# Designing a minibinder against a YdhG-like protein

The target is a bacterial YdhG-like domain-containing protein.

Target sequence: MTNSTMNPKVDEFLSKAKKWKEEYEKLRNIVLDCELTEEFKWMHPCYTFEKKNIVLIHGFKEYCALLFHKGALLQDAHGILIQQTENVQAARQIRFTNVQEIVEMETILKAYIYEAIEIEKAGLELGFL

Starting binder: MMTEEEFREIARKVLEELIEDNGGEPEIELVGKVMFLLSDEVEKLGSEEKAREIAKEVLEELK

Predicted structure:
């Protein structure tokens, strides 16, 4: 039984958060509703499926982001994935500037997360030709 | 497989763009974002610790 409960290091991270605290908390709750394991990697909350990275919660000066490890493979039906730079081949992100945006997108975010899990179950990778 | 030099080159390009997106501020938190964004490359390099060291070195060079 994988532990889908809250990770103490993430609890500590949230207790110290100031700028994006509400956003982090809402994103955490959304992601924990999906069948992911909560870890703390690279000083941020990271969520894995069978030890493979699925999403990362990361705050910046101007936005809070939910980063998808293999976001390029997602269908992105809602057109909301952002590529950080042309040099980032696989990862994509969704950016938020307030908690209400996250609340409004909860169903969409879960759909994206479940798609990302299916990609890992299928063993799909971004190929280099 | 990826060499350290290959990883350093892509990490530099990504960090340069991340710093610009971060208002020109080369903050240490960007190393964590690089590690996530380039996690496939980190795996091909074969050492997370080495990748993190390289990213930190590059960040320092860009200050």
């Amino acid at each position: 039984m994988t532990n889908s409960t809250m990770n103490p290091k993430v609890d500590e991270f949230l207790s110290k958060a100031k700028k994006w605290k509400e956003e982090y908390e809402k994103l955490r709750n959304i992601v924990l509703d999906c069948e992911l394991t909560e870890e703390f990697k690279w000083m941020h909350p990271c969520y894995t499926f069978e030890k493979k990275n699925i999403v990362l919660i990361h705050g910046f000066k101007e936005y809070c982001a939910l980063l998808f490890h293999k976001g390029a493979l997602l269908q992105d039906a809602h057109g909301i994935l952002i590529q950080q730079t042309e040099n980032v081949q696989a990862a994509r992100q969704i950016r938020f500037t307030n908690v209400q945006e996250i609340v409004e997108m909860e169903t969409i975010l879960k759909a994206y997360i479940y798609e990302a899990i299916e990609i890992e179950k299928a063993g799909l990778e971004l190929g280099f030709l | 497989m990826m060499t350290e030099e290959e990883f350093r080159e892509i990490a530099r390009k990504v960090l340069e763009e991340l710093i610009e997106d971060n208002g020109g501020e080369p903050e240490i938190e960007l190393v964590g974002k690089v590690m996530f964004l380039l996690s496939d490359e980190v795996e091909k390099l074969g050492s997370e610790e080495k990748a993190r060291e390289i990213a930190k070195e590059v960040l320092e060079e860009l200050k």

All structures and outcomes here come from computational prediction, not from experiment.

## D21L and K33F

In the starting binder, the first template, D21 on helix 1 hydrogen-bonds to target Y63. K33 on helix 2 lies against target F60 and L67 and bonds to Q84. With both replaced, predicted affinity is about level, and the template stays. The model cannot place this design reliably, so its contacts are unknown.

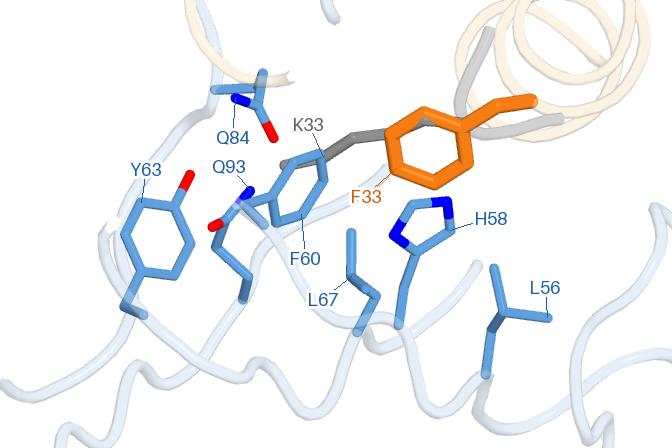
Binder K33F near target F60, L67 and Q84, with the old side chain gray, the new one orange and target residues blue. Here and below, any dashes link polar atoms that lie close in one sampled model; the text counts only contacts that most of the models share.

## E25F and L38A

Binder E25, in the loop between the helices, has no lasting target contact, and L38 only grazes target N87. Predicted affinity falls. The binding geometry is uncertain, and such sparse original contacts do not explain the loss.

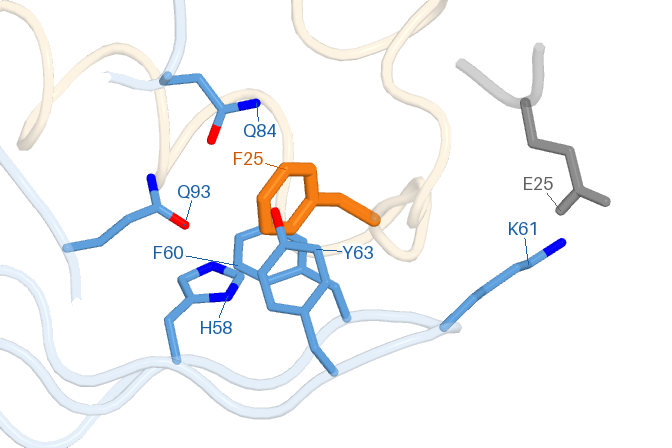
Binder E25F near target F60, K61 and Y63, with the designs superposed.

## D21E, N22Y and E29S

Binder D21 bonds to target Y63, while N22 and E29 merely brush target K61 and H58. Predicted affinity rises sharply, and this design becomes the template.

The binder shifts. Its Y22 packs against target F60, and its F36 gains target H58 and F60. E21 only skims target Q84, and S29 has no steady partner. Added aromatic packing probably helps, though no replacement is tested alone.

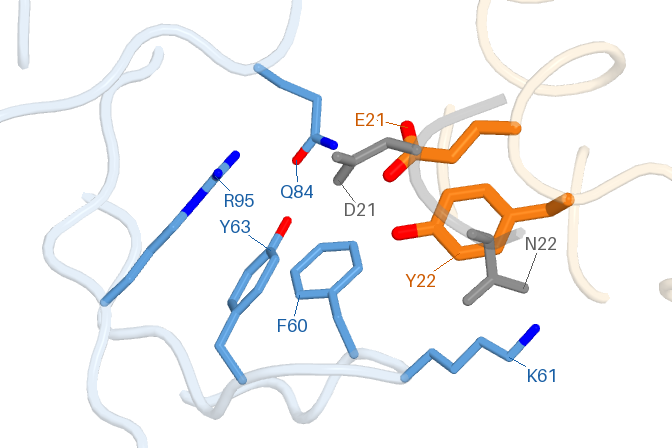
Binder D21E and N22Y beside target F60, K61, Y63 and Q84.

## F36H, E43K and K44R

Binder F36 sits among target W42, L56, H58, F60 and L67. Binder E43 forms a salt bridge with target K52, and K44 lightly touches target E125 and L126. A large fall in predicted affinity follows, with no dependable placement. Histidine may be too polar for this largely hydrophobic site, and lysine at 43 could repel target K52.

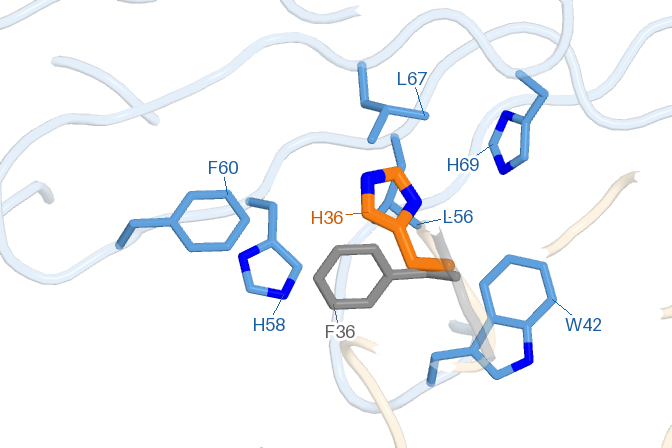
Binder F36H among target W42, L56, H58, F60 and L67.

## I10V, E21S, L37K and E43Q

Binder I10 grazes target N87 and Q89, E21 skims target Q84, L37 rests on that same glutamine, and E43 pairs with target K52. Predicted affinity drops steeply, and the arrangement of the complex is unresolved. Removing the salt bridge or putting a positive charge at 37 could each contribute.

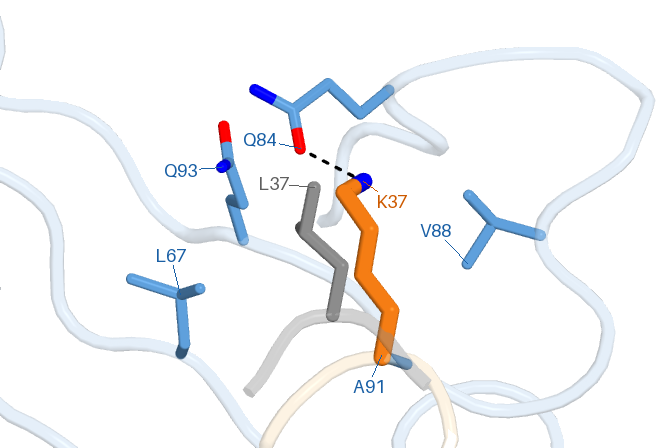
Binder L37K near target Q84, V88 and A91.

## G32S and K33L

Binder G32 just reaches target W42, and K33 leans on target F60. Here predicted affinity rises, making this the new template.

Binder S32 packs on target W42 and M43, and L33 on target H58 and F60. Leucine plausibly suits these rings better than a charged chain. The binder also moves: E17 gives up hydrogen bonds to target T85 and N87, while E21 gains them with target Y63 and the K61 backbone.

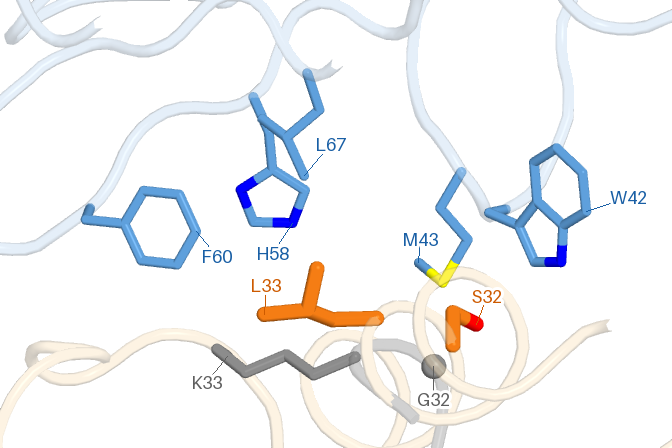
Binder G32S and K33L against target W42, M43, H58 and F60.

## L18F, E21S, L37S and S39A

Binder L18 touches target Q84, and L37 touches both Q84 and V88. Binder E21 bonds to target K61, Y63 and Q84 and forms a salt bridge with R95, while S39 bonds to target H69. Predicted affinity falls a long way.

Binder F18 keeps its neighbour, but S37 retains only target V88. The polar links at 21 and 39 disappear, which is the likeliest cost.

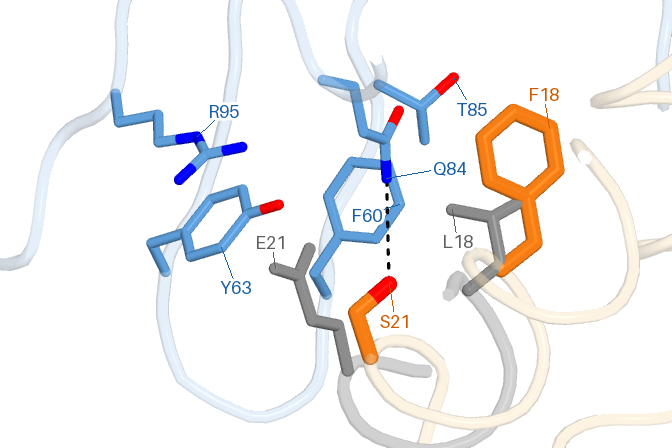
Binder L18F and E21S near target Y63, Q84 and R95.

## Y22F and L33I

Binder Y22 packs on target H58, and L33 on target H58 and F60. Predicted affinity hardly moves, so the template is kept. Both new side chains contact these target rings. In this pose the tyrosine hydroxyl seems dispensable, and either branched hydrophobic residue appears to serve at 33.

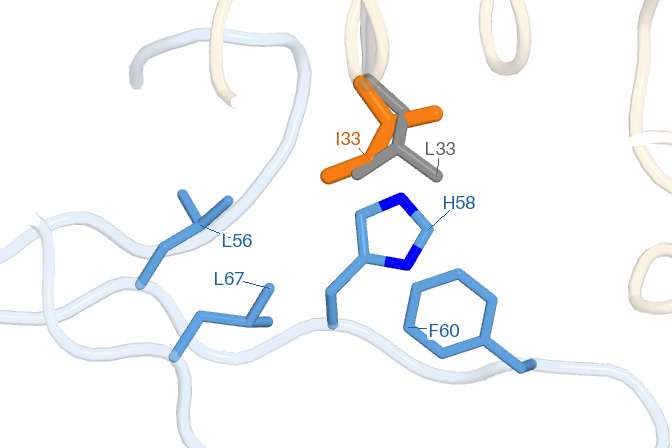
Binder L33I beside target H58 and F60.

## E9K, E16K and S39A

Binder E9 and E16 have no steady target partners, whereas S39 hydrogen-bonds to target H69. The result is a large fall in predicted affinity.

The lysines find no partners either, and A39 only brushes target W42 and H69. Loss of the serine hydroxyl is the visible explanation, although the charge reversals could matter too.

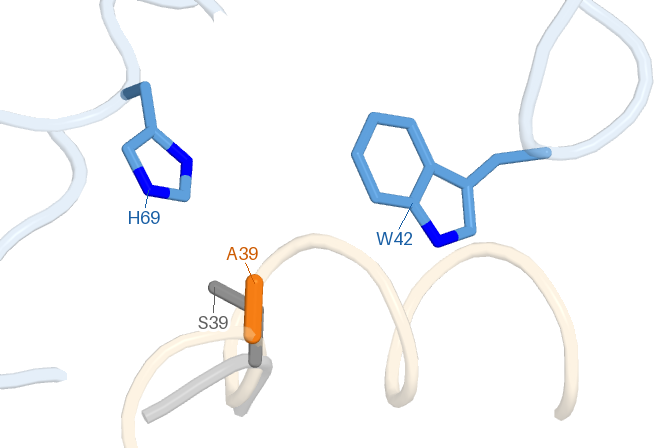
Binder S39A beside target W42 and H69.

## L37P, D40Y and K44I

Binder L37 contacts target Q84 and V88, while D40 and K44 lie against target F128. Predicted affinity falls markedly.

Binder Y40 packs on target H69, K70, A90 and L126 and bonds to E125 and the L126 backbone. However, the binder shifts, and its E21 loses bonds to target K61, Y63 and Q84. Proline may also distort helix 2. New contacts at one end evidently need not offset losses elsewhere.

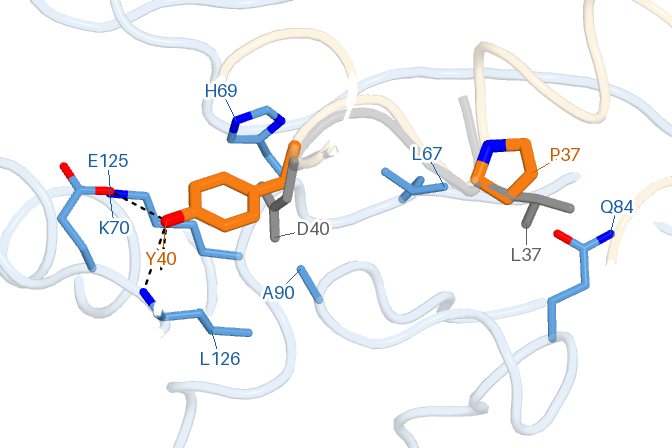
Binder L37P and D40Y near target H69, K70, Q84, E125 and L126, with the designs superposed.

## K13R, Y22R and D40E

Binder K13, Y22 and D40 rest on target N87, H58 and F128, respectively. Predicted affinity declines. Binder R13 keeps its contact and E40 moves to target A90, but R22 only grazes target K61. Losing the aromatic ring, and placing a positive charge near a lysine, may account for the fall.

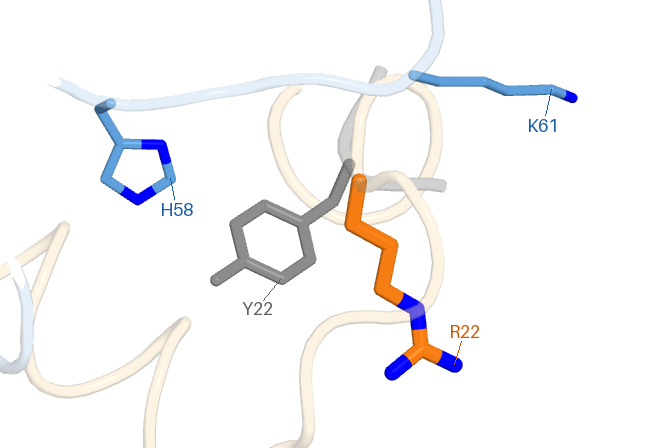
Binder Y22R near target H58 and K61.

## E21S, L33F and F36N

Binder E21 holds its polar network around target Y63 and R95, L33 meets target H58 and F60, and F36 nestles among target W42, L56, L67 and H69. Predicted affinity plunges, and no reliable complex emerges. Small, polar asparagine probably fills the phenylalanine's site poorly, but the other replacements may share the blame.

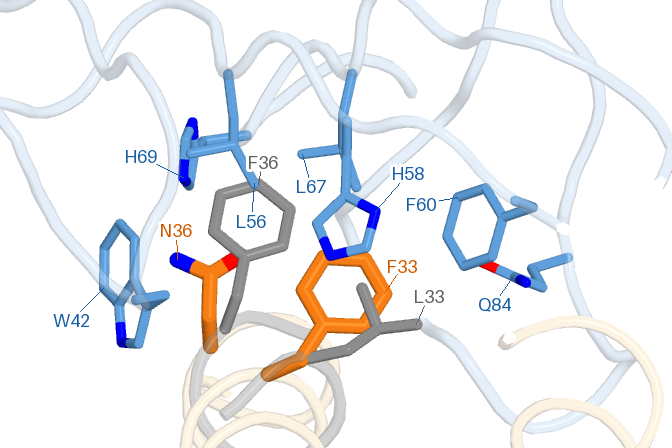
Binder L33F and F36N among target W42, L56, H58, F60 and L67.

## E21S and E27K

Binder E21 links to target K61, Y63, Q84 and R95, while E27 has no regular contact. Predicted affinity falls heavily. Binder K27 also lacks a partner, and S21 barely reaches target Q84. Serine is short and uncharged, so the lost network is the probable cause, though the charge change at 27 is not excluded.

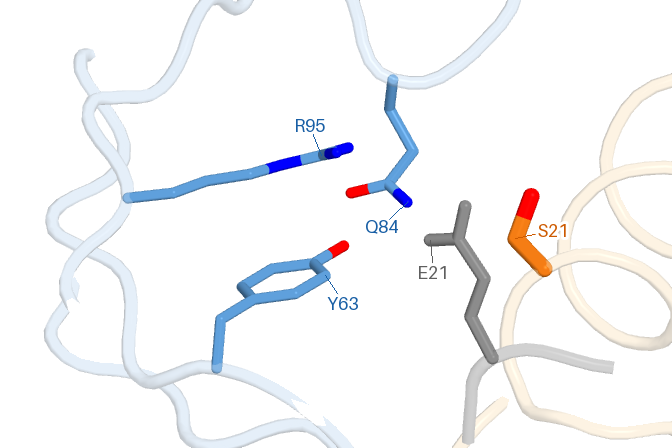
Binder E21S near target Y63, Q84 and R95.

## E17D and S39Q

Binder E17 lies on target T85, and S39 bonds to target H69. Predicted affinity goes down. Yet binder D17 still touches target T85, and Q39 keeps the H69 bond while adding a bond to N53 and packing on W42. These contacts do not explain the fall.

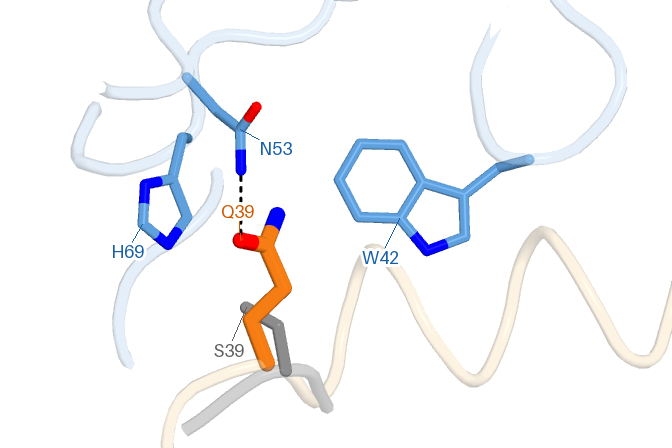
Binder S39Q beside target W42, N53 and H69.

## E21R, S32M, M35V and K44Y

Binder E21 pairs with target R95 within its polar network. S32 packs on target W42 and M43, M35 brushes W42, and K44 meets target F128. Predicted affinity is much lower.

The new residues at 32, 35 and 44 keep those neighbours, but binder R21 bonds only to the backbone of target Q84. Exchanging a salt bridge for like charges is a plausible penalty. Binder Y22 and L33 also lose target H58.

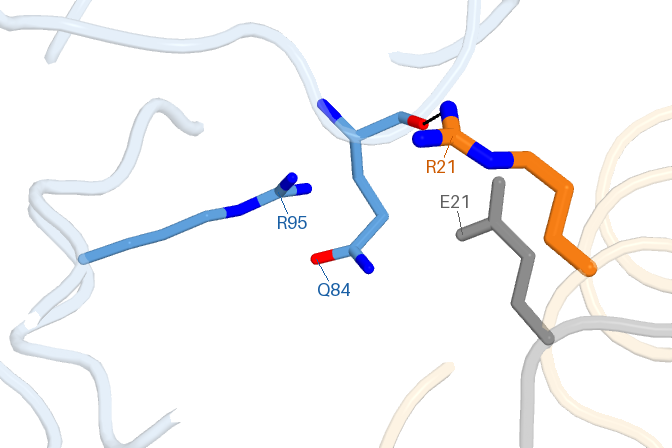
Binder E21R near target Q84 and R95, with the designs superposed.

## I10L, R12E, E17K and L37E

Binder I10 grazes target N87, R12 has no steady partner, E17 rests on target T85, and L37 on target Q84 and V88. Predicted affinity rises, and the design takes over as template.

Binder L10 and E12 make no lasting contacts, but K17 forms a salt bridge with target E86. Binder E37 bonds to the backbone of target Q89, A90 and A91, a loop whose amide groups probably suit a carboxylate. Either gain could be responsible. The pose shifts too, and binder Y22 replaces E21 as the partner of target Y63.

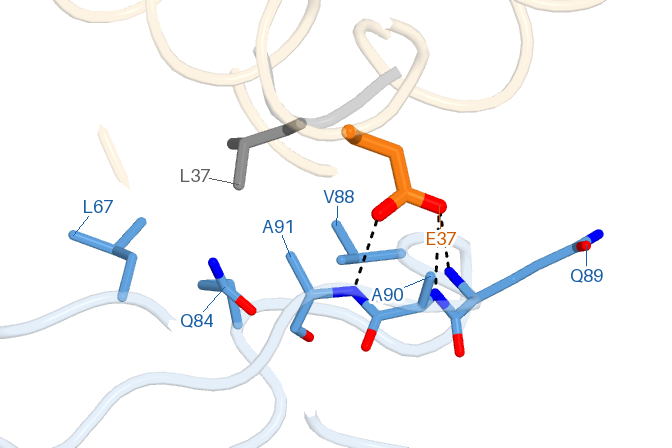
Binder L37E beside target V88, Q89, A90 and A91.

## L10V, Y22F and E25R

Binder L10 has no steady contact. Y22 now packs on target F60 and Q84 and bonds to Y63, Q93 and R95. Binder E25 lies on target F60 and K61 and bonds to the K61 backbone. Predicted affinity falls sharply.

Binder F22 preserves the packing but cannot make the hydroxyl's bonds, and R25 barely meets target K61, whose charge may repel it. Y22F was tolerated earlier, so its cost may depend on the pose, or E25R may dominate.

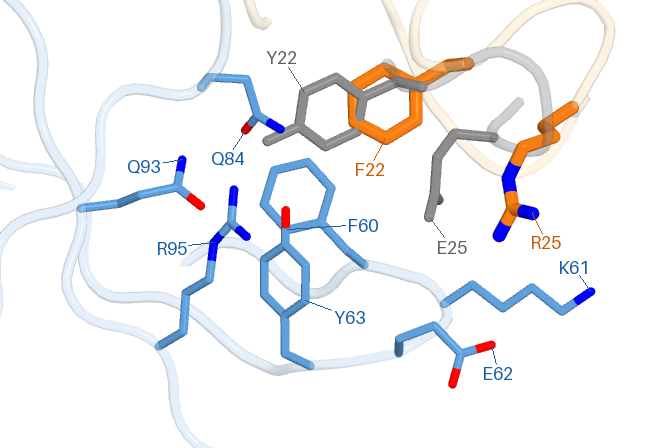
Binder Y22F and E25R near target F60, K61, Y63, Q93 and R95.

## What the target wants

The best design carries I10L, R12E, E17K, D21E, N22Y, G32S, K33L and L37E. Its predicted affinity is far above that of the start, and its interface is modelled with confidence.

Final binder: MMTEEEFRELAEKVLEKLIEEYGGEPEISLVSLVMFELSDEVEKLGSEEKAREIAKEVLEELK

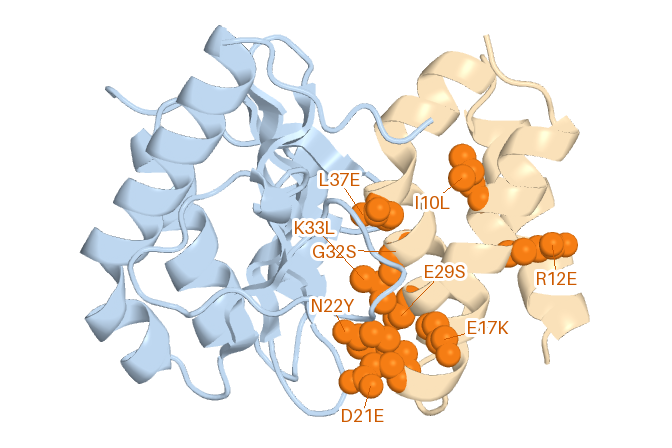
The final complex, with the target pale blue, the binder pale orange and side chains changed from the start as orange spheres.

The predictions favor a hydrophobic centre on binder helix 2: phenylalanine at 36 among target W42, V55, L56, L67 and F68, with leucine or isoleucine at 33 against target F60. Binder I28 and M35 add packing on target M43 and W42.

Around this centre they favor well-matched polar groups. Tyrosine at 22 combines packing with bonds to target Y63, Q93 and R95. Glutamate at 25 meets target K61, glutamate at 37 binds the target's Q89–A91 backbone, and lysine at 17 pairs with target E86. Serine suits 32, by the target's W42 backbone, and 39, by target N53 and H69. Glutamate at 21 appears important in poses where it reaches target R95.

The predictions argue against polar residues at 36, proline at 37, alanine or glutamine at 39, and arginine at 21, 22 or 25, near the target's K61 and R95. Because the replacements come in groups, each of these preferences remains an inference.